The target is a bacterial DUF3291 domain-containing protein: MTDYHLAELNIARFRLPMADPVNADFVNALDRVNALADGSEGFVWRLTGDAGNAMDIHAFADPNVAINMSVWRDIDALAAYTYRNPEHLAIMRRRKEWFEKMELSVVLWWVPAGHIPTVAEAIDRLERLRRTGPHAEAFTFSRPFPAPGQEAPEPVLDSCA

The starting binder is a nanobody, numbered sequentially rather than by an antibody scheme: QVQLQESGGGLVQPGGSLRLSCTASESKSIPLSMGWYRQISGKERELVARIRVADGDTDYSDSVKGRFTITRDNTKNTVYLQMNSLKRGDTAVYYCNAHVVRSVRAWDIWGQGTQVTVSS

The two are predicted to dock like this:
């Protein structure tokens, strides 16, 4: 119970139902994008349904709302996948073709190492983020927080160091 | 640590155009967003345009909407600011900015600044 991992939930709302042909490029990329995450440094776990992805998991009344959830060793591992993986970025840059714009659609939180978060837990963290803004129990990449009982490392700000 | 290399700028007549560029060096710190702020003489630095790295979403100040366009070339870690229909009020030092994350800290990195002068 001394180690923590980072959990991440993201949600998105399809403009048209997932089976609509307009979504084909997104749907056809799912296995490849998931395999990239699975092979990334610091990857721990991702939410899957019967088909090996999360698209058949219905957590909201609106059937067009998709969820995705994963656990990573730390924020650096998740950020490297999210912001530097060129295949992941290529899909994210096309998201407007498939998904509506949504505010506060990503939440991060710490879980004890070995804990597998539930969908209910993740939705609670998203709602807390939306209600109060980023804080130690629900935050974002741009406002990160250290794990419980830990302090942020000293920043490396000197370009000569 | 990310370093920002700026280029572009200079002297232009009102109504003219300029394009600024800014390239982020490779680093363990990961850029979440990049953009430009400007400092008009005697005033505080203000946002001009910003682009999110992950999804390309943009944010503009009201004073430049419709005239300036920010874009990003992911293969080069470079952002561009196309400045059209320039006005004398756009005269300022333009600073490239990157909001970066590493570990559980996020902070801003700044370029050295590029003078843009709009005069008749």
């Amino acid at each position: 119970m001394t180690d923590y991992h980072l959990a991440e939930l993201n949600i998105a709302r399809f403009r048209l139902p997932m089976a609509d042909p307009v979504n084909a490029d997104f749907v056809n990329a799912l296995d490849r994008v998931n395999a990239l995450a699975d092979g990334s440094e610091g990857f721990v776990w991702r939410l899957t349904g019967d088909a090996g992805n999360a698209m058949d998991i219905h957590a909201f009344a609106d059937p067009n709302v998709a969820i995705n959830m994963s656990v990573w060793r730390d924020i650096d591992a998740l950020a490297a996948y999210t912001y530097r993986n060129p295949e992941h970025l290529a899909i994210m840059r096309r998201r407007k073709e498939w998904f509506e714009k949504m505010e506060l659609s990503v939440v991060l939180w710490w879980v004890p190492a070995g804990h597998i978060p539930t969908v209910a837990e993740a939705i609670d963290r998203l709602e807390r983020l939306r209600r109060t803004g980023p804080h130690a129990e629900a935050f974002t990449f741009s406002r990160p927080f250290p794990a419980p009982g830990q302090e942020a490392p000293e920043p490396v700000l000197d370009s000569c160091a | 640590q990310v370093q920002l290399q700026e280029s572009g700028g200079g002297l232009v007549q009102p109504g003219g155009s300029l394009r600024l560029s800014c390239t982020a060096s490779e680093s363990k710190s990961i850029p979440l967003s990049m953009g430009w702020y400007r400092q008009i003489s005697g005033k505080e630095r203000e946002l001009v345009a910003r682009i999110r790295v992950a999804d390309g979403d943009t944010d503009y100040s009201d004073s430049v909407k419709g005239r300036f366009t920010i874009t990003r070339d992911n293969t080069k870690n470079t952002v561009y600011l196309q400045m059209n229909s320039l006005k004398r009020g756009d005269t300022a030092v333009y600073y490239c900015n990157a909001h970066v994350v590493r570990s559980v800290r996020a902070w801003d990195i700044w370029g050295q600044g590029t003078q843009v002068t709009v005069s008749s």

The site combines a helical surface with a proline-rich loop. The nanobody's CDR1 lies against target A79, A80, Y83 and R84, while CDR2 reaches from Y83 toward the basic residues R93, R95 and K101. CDR3 meets target D76 and follows the loop from S142 to P155. All structures and binding changes here are computed predictions, with nothing measured at the bench. Each mutant is built on and compared with the baseline, the best design so far.

## Mutant 1: S29A, H99K, V104A, A106S

In CDR1, S29 hydrogen-bonds through its backbone to target R84. In CDR3, H99 rests on target S142, V104 on F145, P146 and A152, and A106 on P144. The mutant ranks better and becomes the baseline. A29 and K99 keep the old contacts, A104 retains only P146, and binder V53 loses its backbone bond to target R93. S106 gains a hydrogen bond to the S142 backbone, a plausible benefit, though no single mutation can be credited.

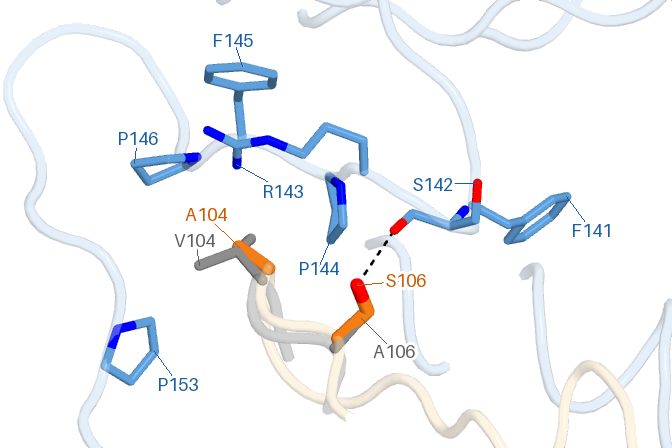
V104A and A106S beside target S142, P144, F145 and P146, with old side chains gray, new ones orange and target residues blue. Dashes in these pictures mark polar contacts in a single prediction; a bond that most other predictions lack is treated as absent in the text.

## Mutant 2: D55L

D55 in CDR2 lies against target M92 and R95. With leucine, predicted affinity decreases. L55 touches the same residues, but binder D57 switches its salt bridge from target K101 to R95. Removing a carboxylate probably makes CDR2 a poorer match for this basic patch.

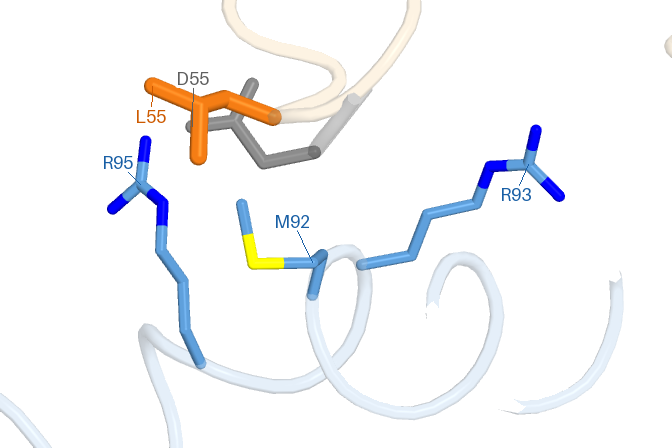
D55L with target M92, R93 and R95.

## Mutant 3: A104F

A104 in CDR3 touches target P146. Phenylalanine ranks about the same, so alanine stays. The ring adds contacts with target F145 and P153, but binder S103 loses P153 and R105 loses A152. The extra bulk seems merely to trade contacts.

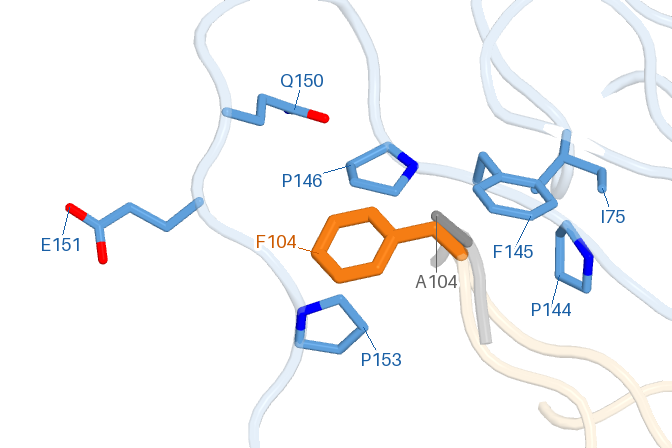
A104F with target F145, P146 and P153.

## Mutant 4: S27T, D55Y, D57F, R102G

The backbone of S27 in CDR1 bonds to target R84. D55 meets M92 and R95, D57 pairs with K101, and R102 in CDR3 grazes D76. This mutant ranks far worse and cannot be placed reliably on the target. Swapping two acids for aromatics beside a basic surface is a likely cause, though the other mutations may contribute.

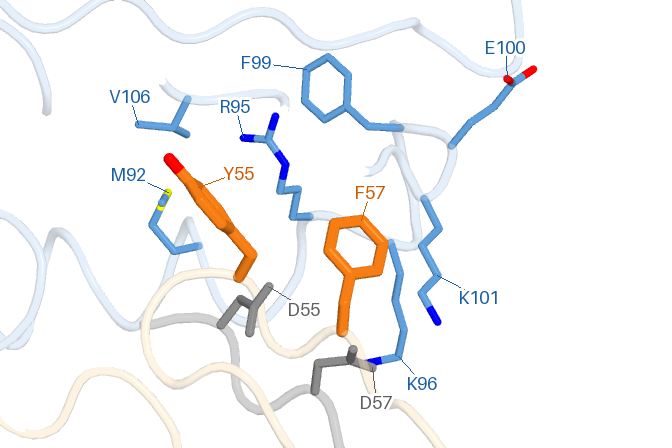
D55Y and D57F with target M92, R95, K96 and K101.

## Mutant 5: R105G

R105 in CDR3 lies along target A152 and P155 and forms a salt bridge with E154. Glycine is predicted to diminish binding sharply, and no dependable complex emerges. The arginine probably secures CDR3 against the target loop, whereas glycine removes the side chain and may loosen the backbone.

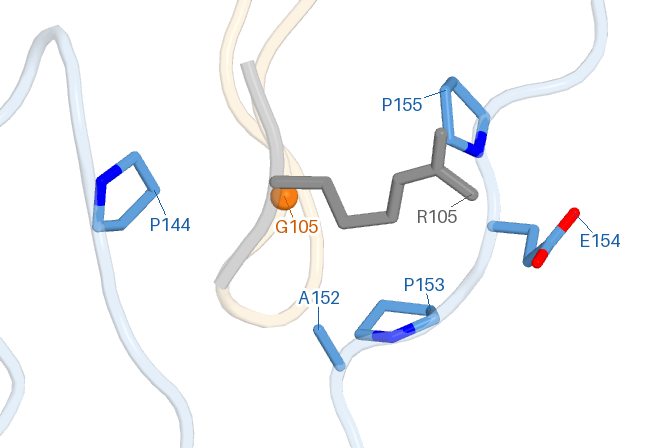
R105G with target A152, E154 and P155.

## Mutant 6: I30V, D55K, K99G, S103R

I30 in CDR1 nestles among target A79, A80, Y83 and R84. D55 contacts M92 and R95, K99 touches S142, and S103 in CDR3 hydrogen-bonds to D76 and touches P153. Predicted affinity decreases steeply, leaving the binding geometry uncertain. Lysine near target R95 could be repelled, and glycine could make CDR3 floppier, but neither effect is isolated.

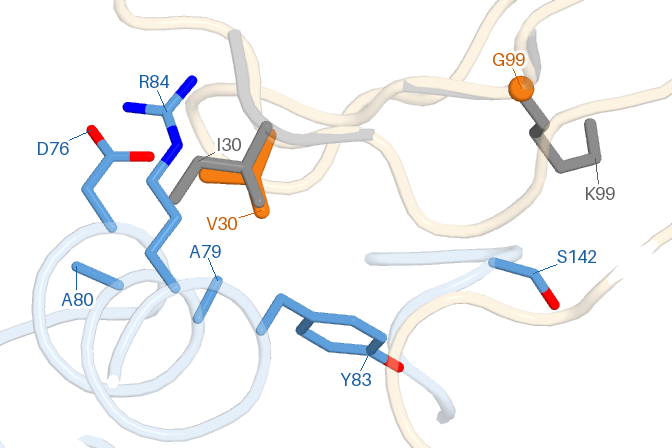
I30V and K99G, laid onto the earlier design's pose, with target A79, Y83, R84 and S142.

## Mutant 7: R102Q, A104L, R105T

Within CDR3, R102 brushes target D76, A104 meets P146, and R105 engages A152, E154 and P155. The combination ranks far worse, with no trustworthy placement. Given the result for R105G, losing that arginine is the leading suspect, since threonine has neither its reach nor its charge.

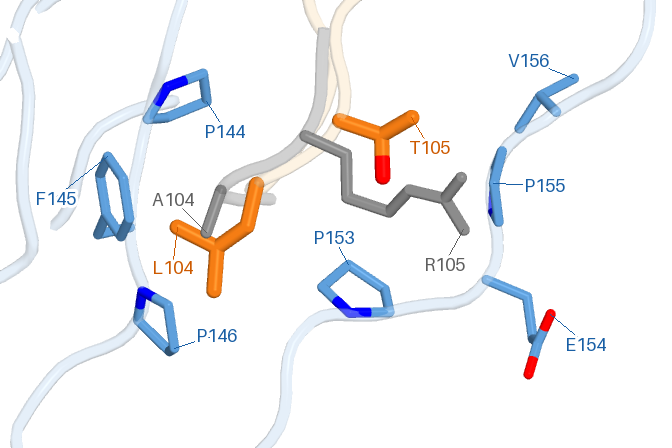
A104L and R105T with target P146, E154 and P155.

## Mutant 8: I30L, P31S, D55I, R105Q

I30 sits on the target helix bearing Y83 and R84, which P31 only skims. D55 lies against M92 and R95, and R105 pairs with E154. Together the mutations are predicted to diminish binding greatly, and the new contacts cannot be read. Positions 55 and 105 have each suffered from a single substitution, so this says little about the CDR1 changes.

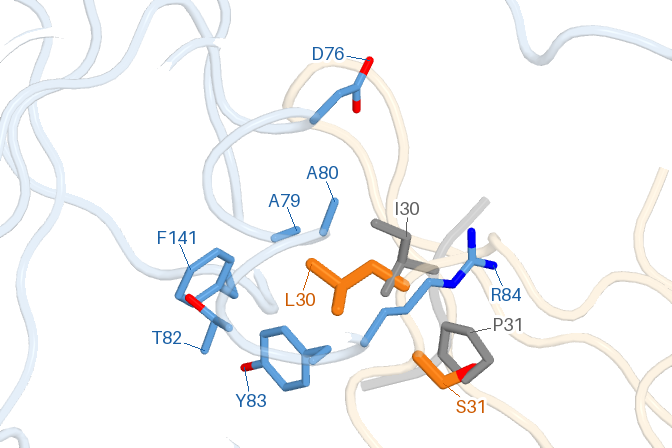
I30L and P31S, superimposed on the earlier design's pose, with target A79, A80, Y83 and R84.

## Mutant 9: A29N, L32N, R102E

The A29 backbone bonds to target R84, L32 in CDR1 sits against Y83, F141 and S142, and R102 lightly contacts D76. The mutant ranks far worse and finds no convincing orientation. Polar asparagine probably suits the aromatic patch less than leucine does, and E102 may repel target D76.

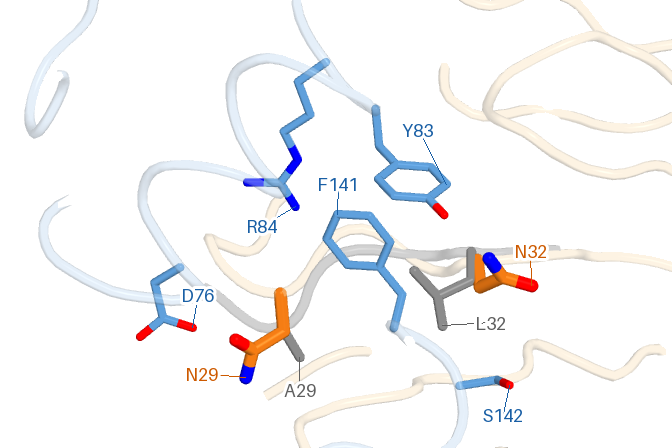
L32N and A29N, laid onto the earlier design's pose, with target Y83, R84 and F141.

## Mutant 10: K99H

K99 rests on target S142, and this mutation restores the starting histidine. Predicted affinity increases, giving a new baseline. H99 keeps the contact and hydrogen-bonds to the S142 backbone, while binder D57 gains a salt bridge with target K96. The rigid ring may position its polar group better than lysine can. Mutant 1 therefore probably owes its gain to its other mutations.

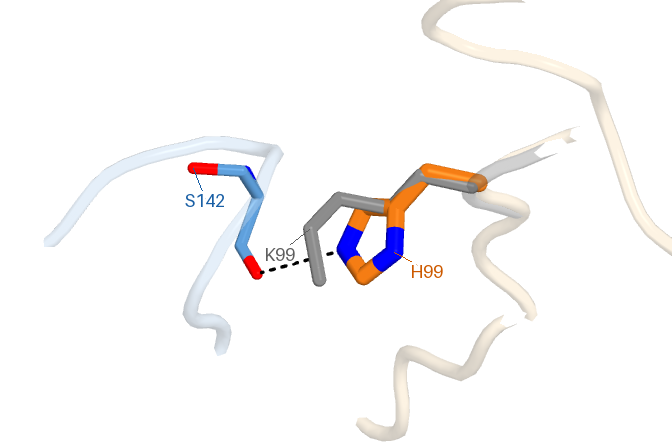
K99H with target S142.

## Mutant 11: L32M, A54G, D55S, S103N

L32 contacts target Y83, F141 and S142. In CDR2, A54 touches Y83 and D55 meets M92 and R95, while S103 in CDR3 bonds to D76. The result ranks far worse. M32 keeps leucine's partners, but G54 and S55 hardly reach the target. N103 keeps the backbone bond to D76 and touches P153, but loses the side-chain bond. Thinner CDR2 packing and the lost charge plausibly contribute.

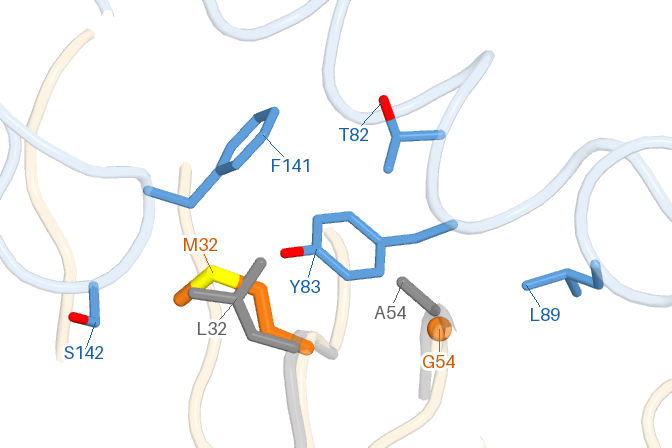
L32M and A54G with target Y83, L89, F141 and S142.

## Mutant 12: A29V, R102K, S106T

A29 makes its backbone bond to target R84, and R102 grazes D76. S106 bonds to the S142 backbone and touches P144. Predicted affinity decreases dramatically, with no reliable pose to explain why. The β-branched side chains at 29 and 106 might crowd these hydrogen bonds, but that is conjecture.

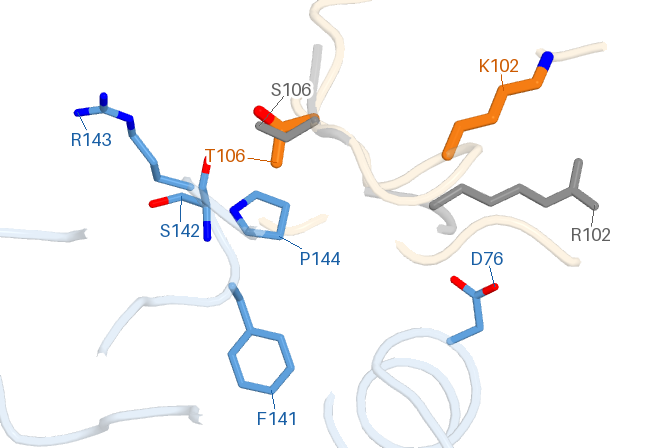
S106T and R102K, overlaid on the earlier design's pose, with target D76, S142 and P144.

## Mutant 13: S103R

S103 bonds to target D76 through both backbone and side chain. Arginine leaves predicted binding essentially unchanged, and serine stays. R103 keeps the backbone bond and touches target P153. Elsewhere, binder V53 regains its bond to target R93, while R105 loses one to the P153 backbone. The serine hydroxyl appears replaceable, and S103R alone is unlikely to explain mutant 6.

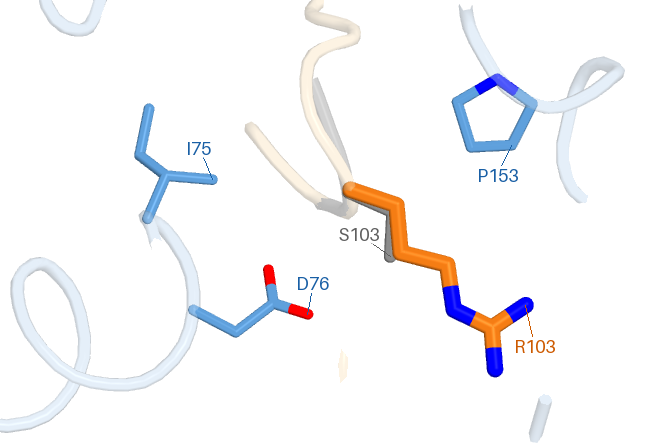
S103R with target I75, D76 and P153.

## Mutant 14: K28Q, I30W, L32H, H99Q

K28 in CDR1 just reaches target R84, I30 and L32 both lie against Y83, and H99 bonds to S142. This set ranks far worse, and its position on the target is unresolved. Tryptophan may be too large and histidine too polar for the surface around Y83, and losing H99 could add to the cost.

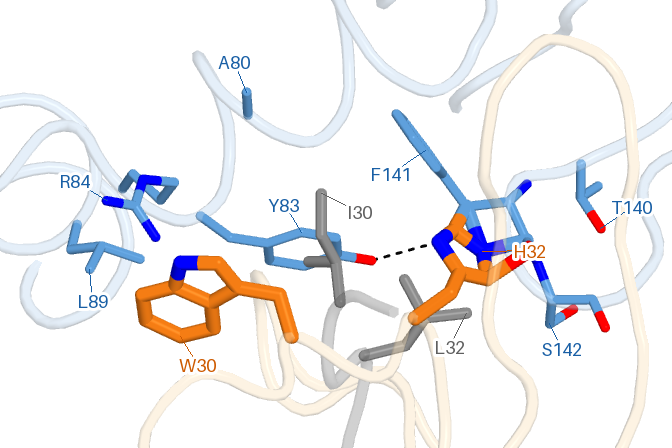
I30W and L32H with target A80, Y83, R84 and F141.

## Mutant 15: G56D

G56 in CDR2 has no consistent contact with the target. Aspartate is predicted to boost binding and joins the baseline. D56 settles against target R93, where its negative charge probably complements the basic patch. It may also offset the binder's own framework R72, which lies near R93 in the starting complex.

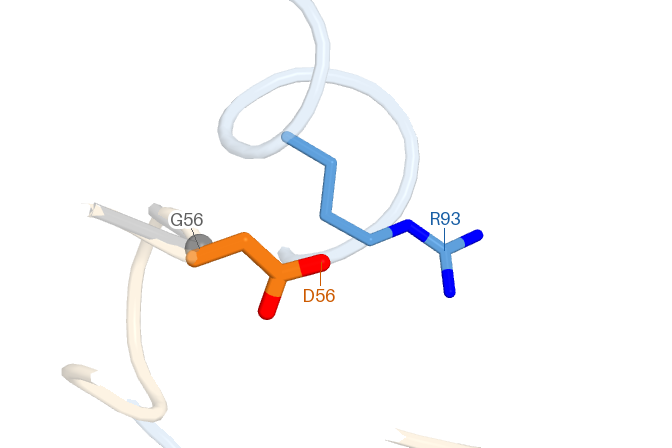
G56D with target R93.

## Mutant 16: I30V, A54L, A104S

I30 contacts target A79, A80, Y83 and R84, A54 touches Y83, and A104 meets P146. The mutant ranks better, and all three mutations are kept. V30 gives up A80, S104 stays on P146, and L54 now spans T82, Y83 and M92. Leucine's broader hydrophobic contact is an attractive explanation, although it is not tested alone.

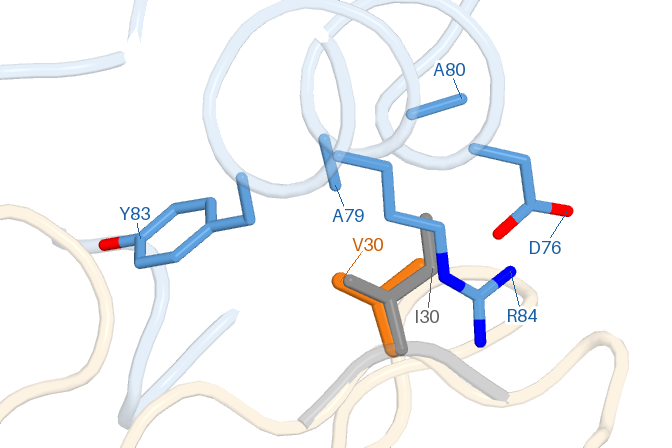
I30V with target A79, A80, Y83 and R84.

## The resulting design

Mutant 16 is the best overall and ranks far better than the start, with a confidently predicted interface. It carries S29A, I30V, A54L, G56D, V104S and A106S: QVQLQESGGGLVQPGGSLRLSCTASESKAVPLSMGWYRQISGKERELVARIRVLDDDTDYSDSVKGRFTITRDNTKNTVYLQMNSLKRGDTAVYYCNAHVVRSSRSWDIWGQGTQVTVSS

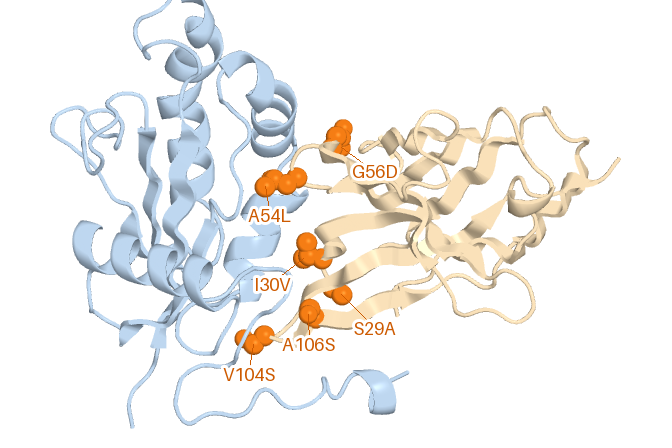
The final complex, with the target pale blue, the binder pale orange and side chains that differ from the start as orange spheres.

## What this target wants

Around target Y83, the predictions favor medium-sized aliphatic side chains: valine or isoleucine at binder position 30, and leucine at 32 and 54. Positions 27 and 29 hold target R84 through their backbones. Facing target R93, R95 and K101, they favor aspartates at 55, 56 and 57, with D56 forming a salt bridge to R93 in the final model.

In CDR3, the preference is for H99 and S106, both bonded to the target's S142 backbone, and for arginine at 105. That arginine ends up resting on target E154 without a salt bridge, so its value may go beyond charge. Positions 103 and 104 tolerate more variety, though added bulk brings no predicted gain.

The clearest changes to avoid are stripping away R105 and making D55 hydrophobic. Polar residues at 32, a bulky aromatic at 30 and smaller side chains at 54 and 55 also look unfavorable, though that evidence comes only from combined mutations.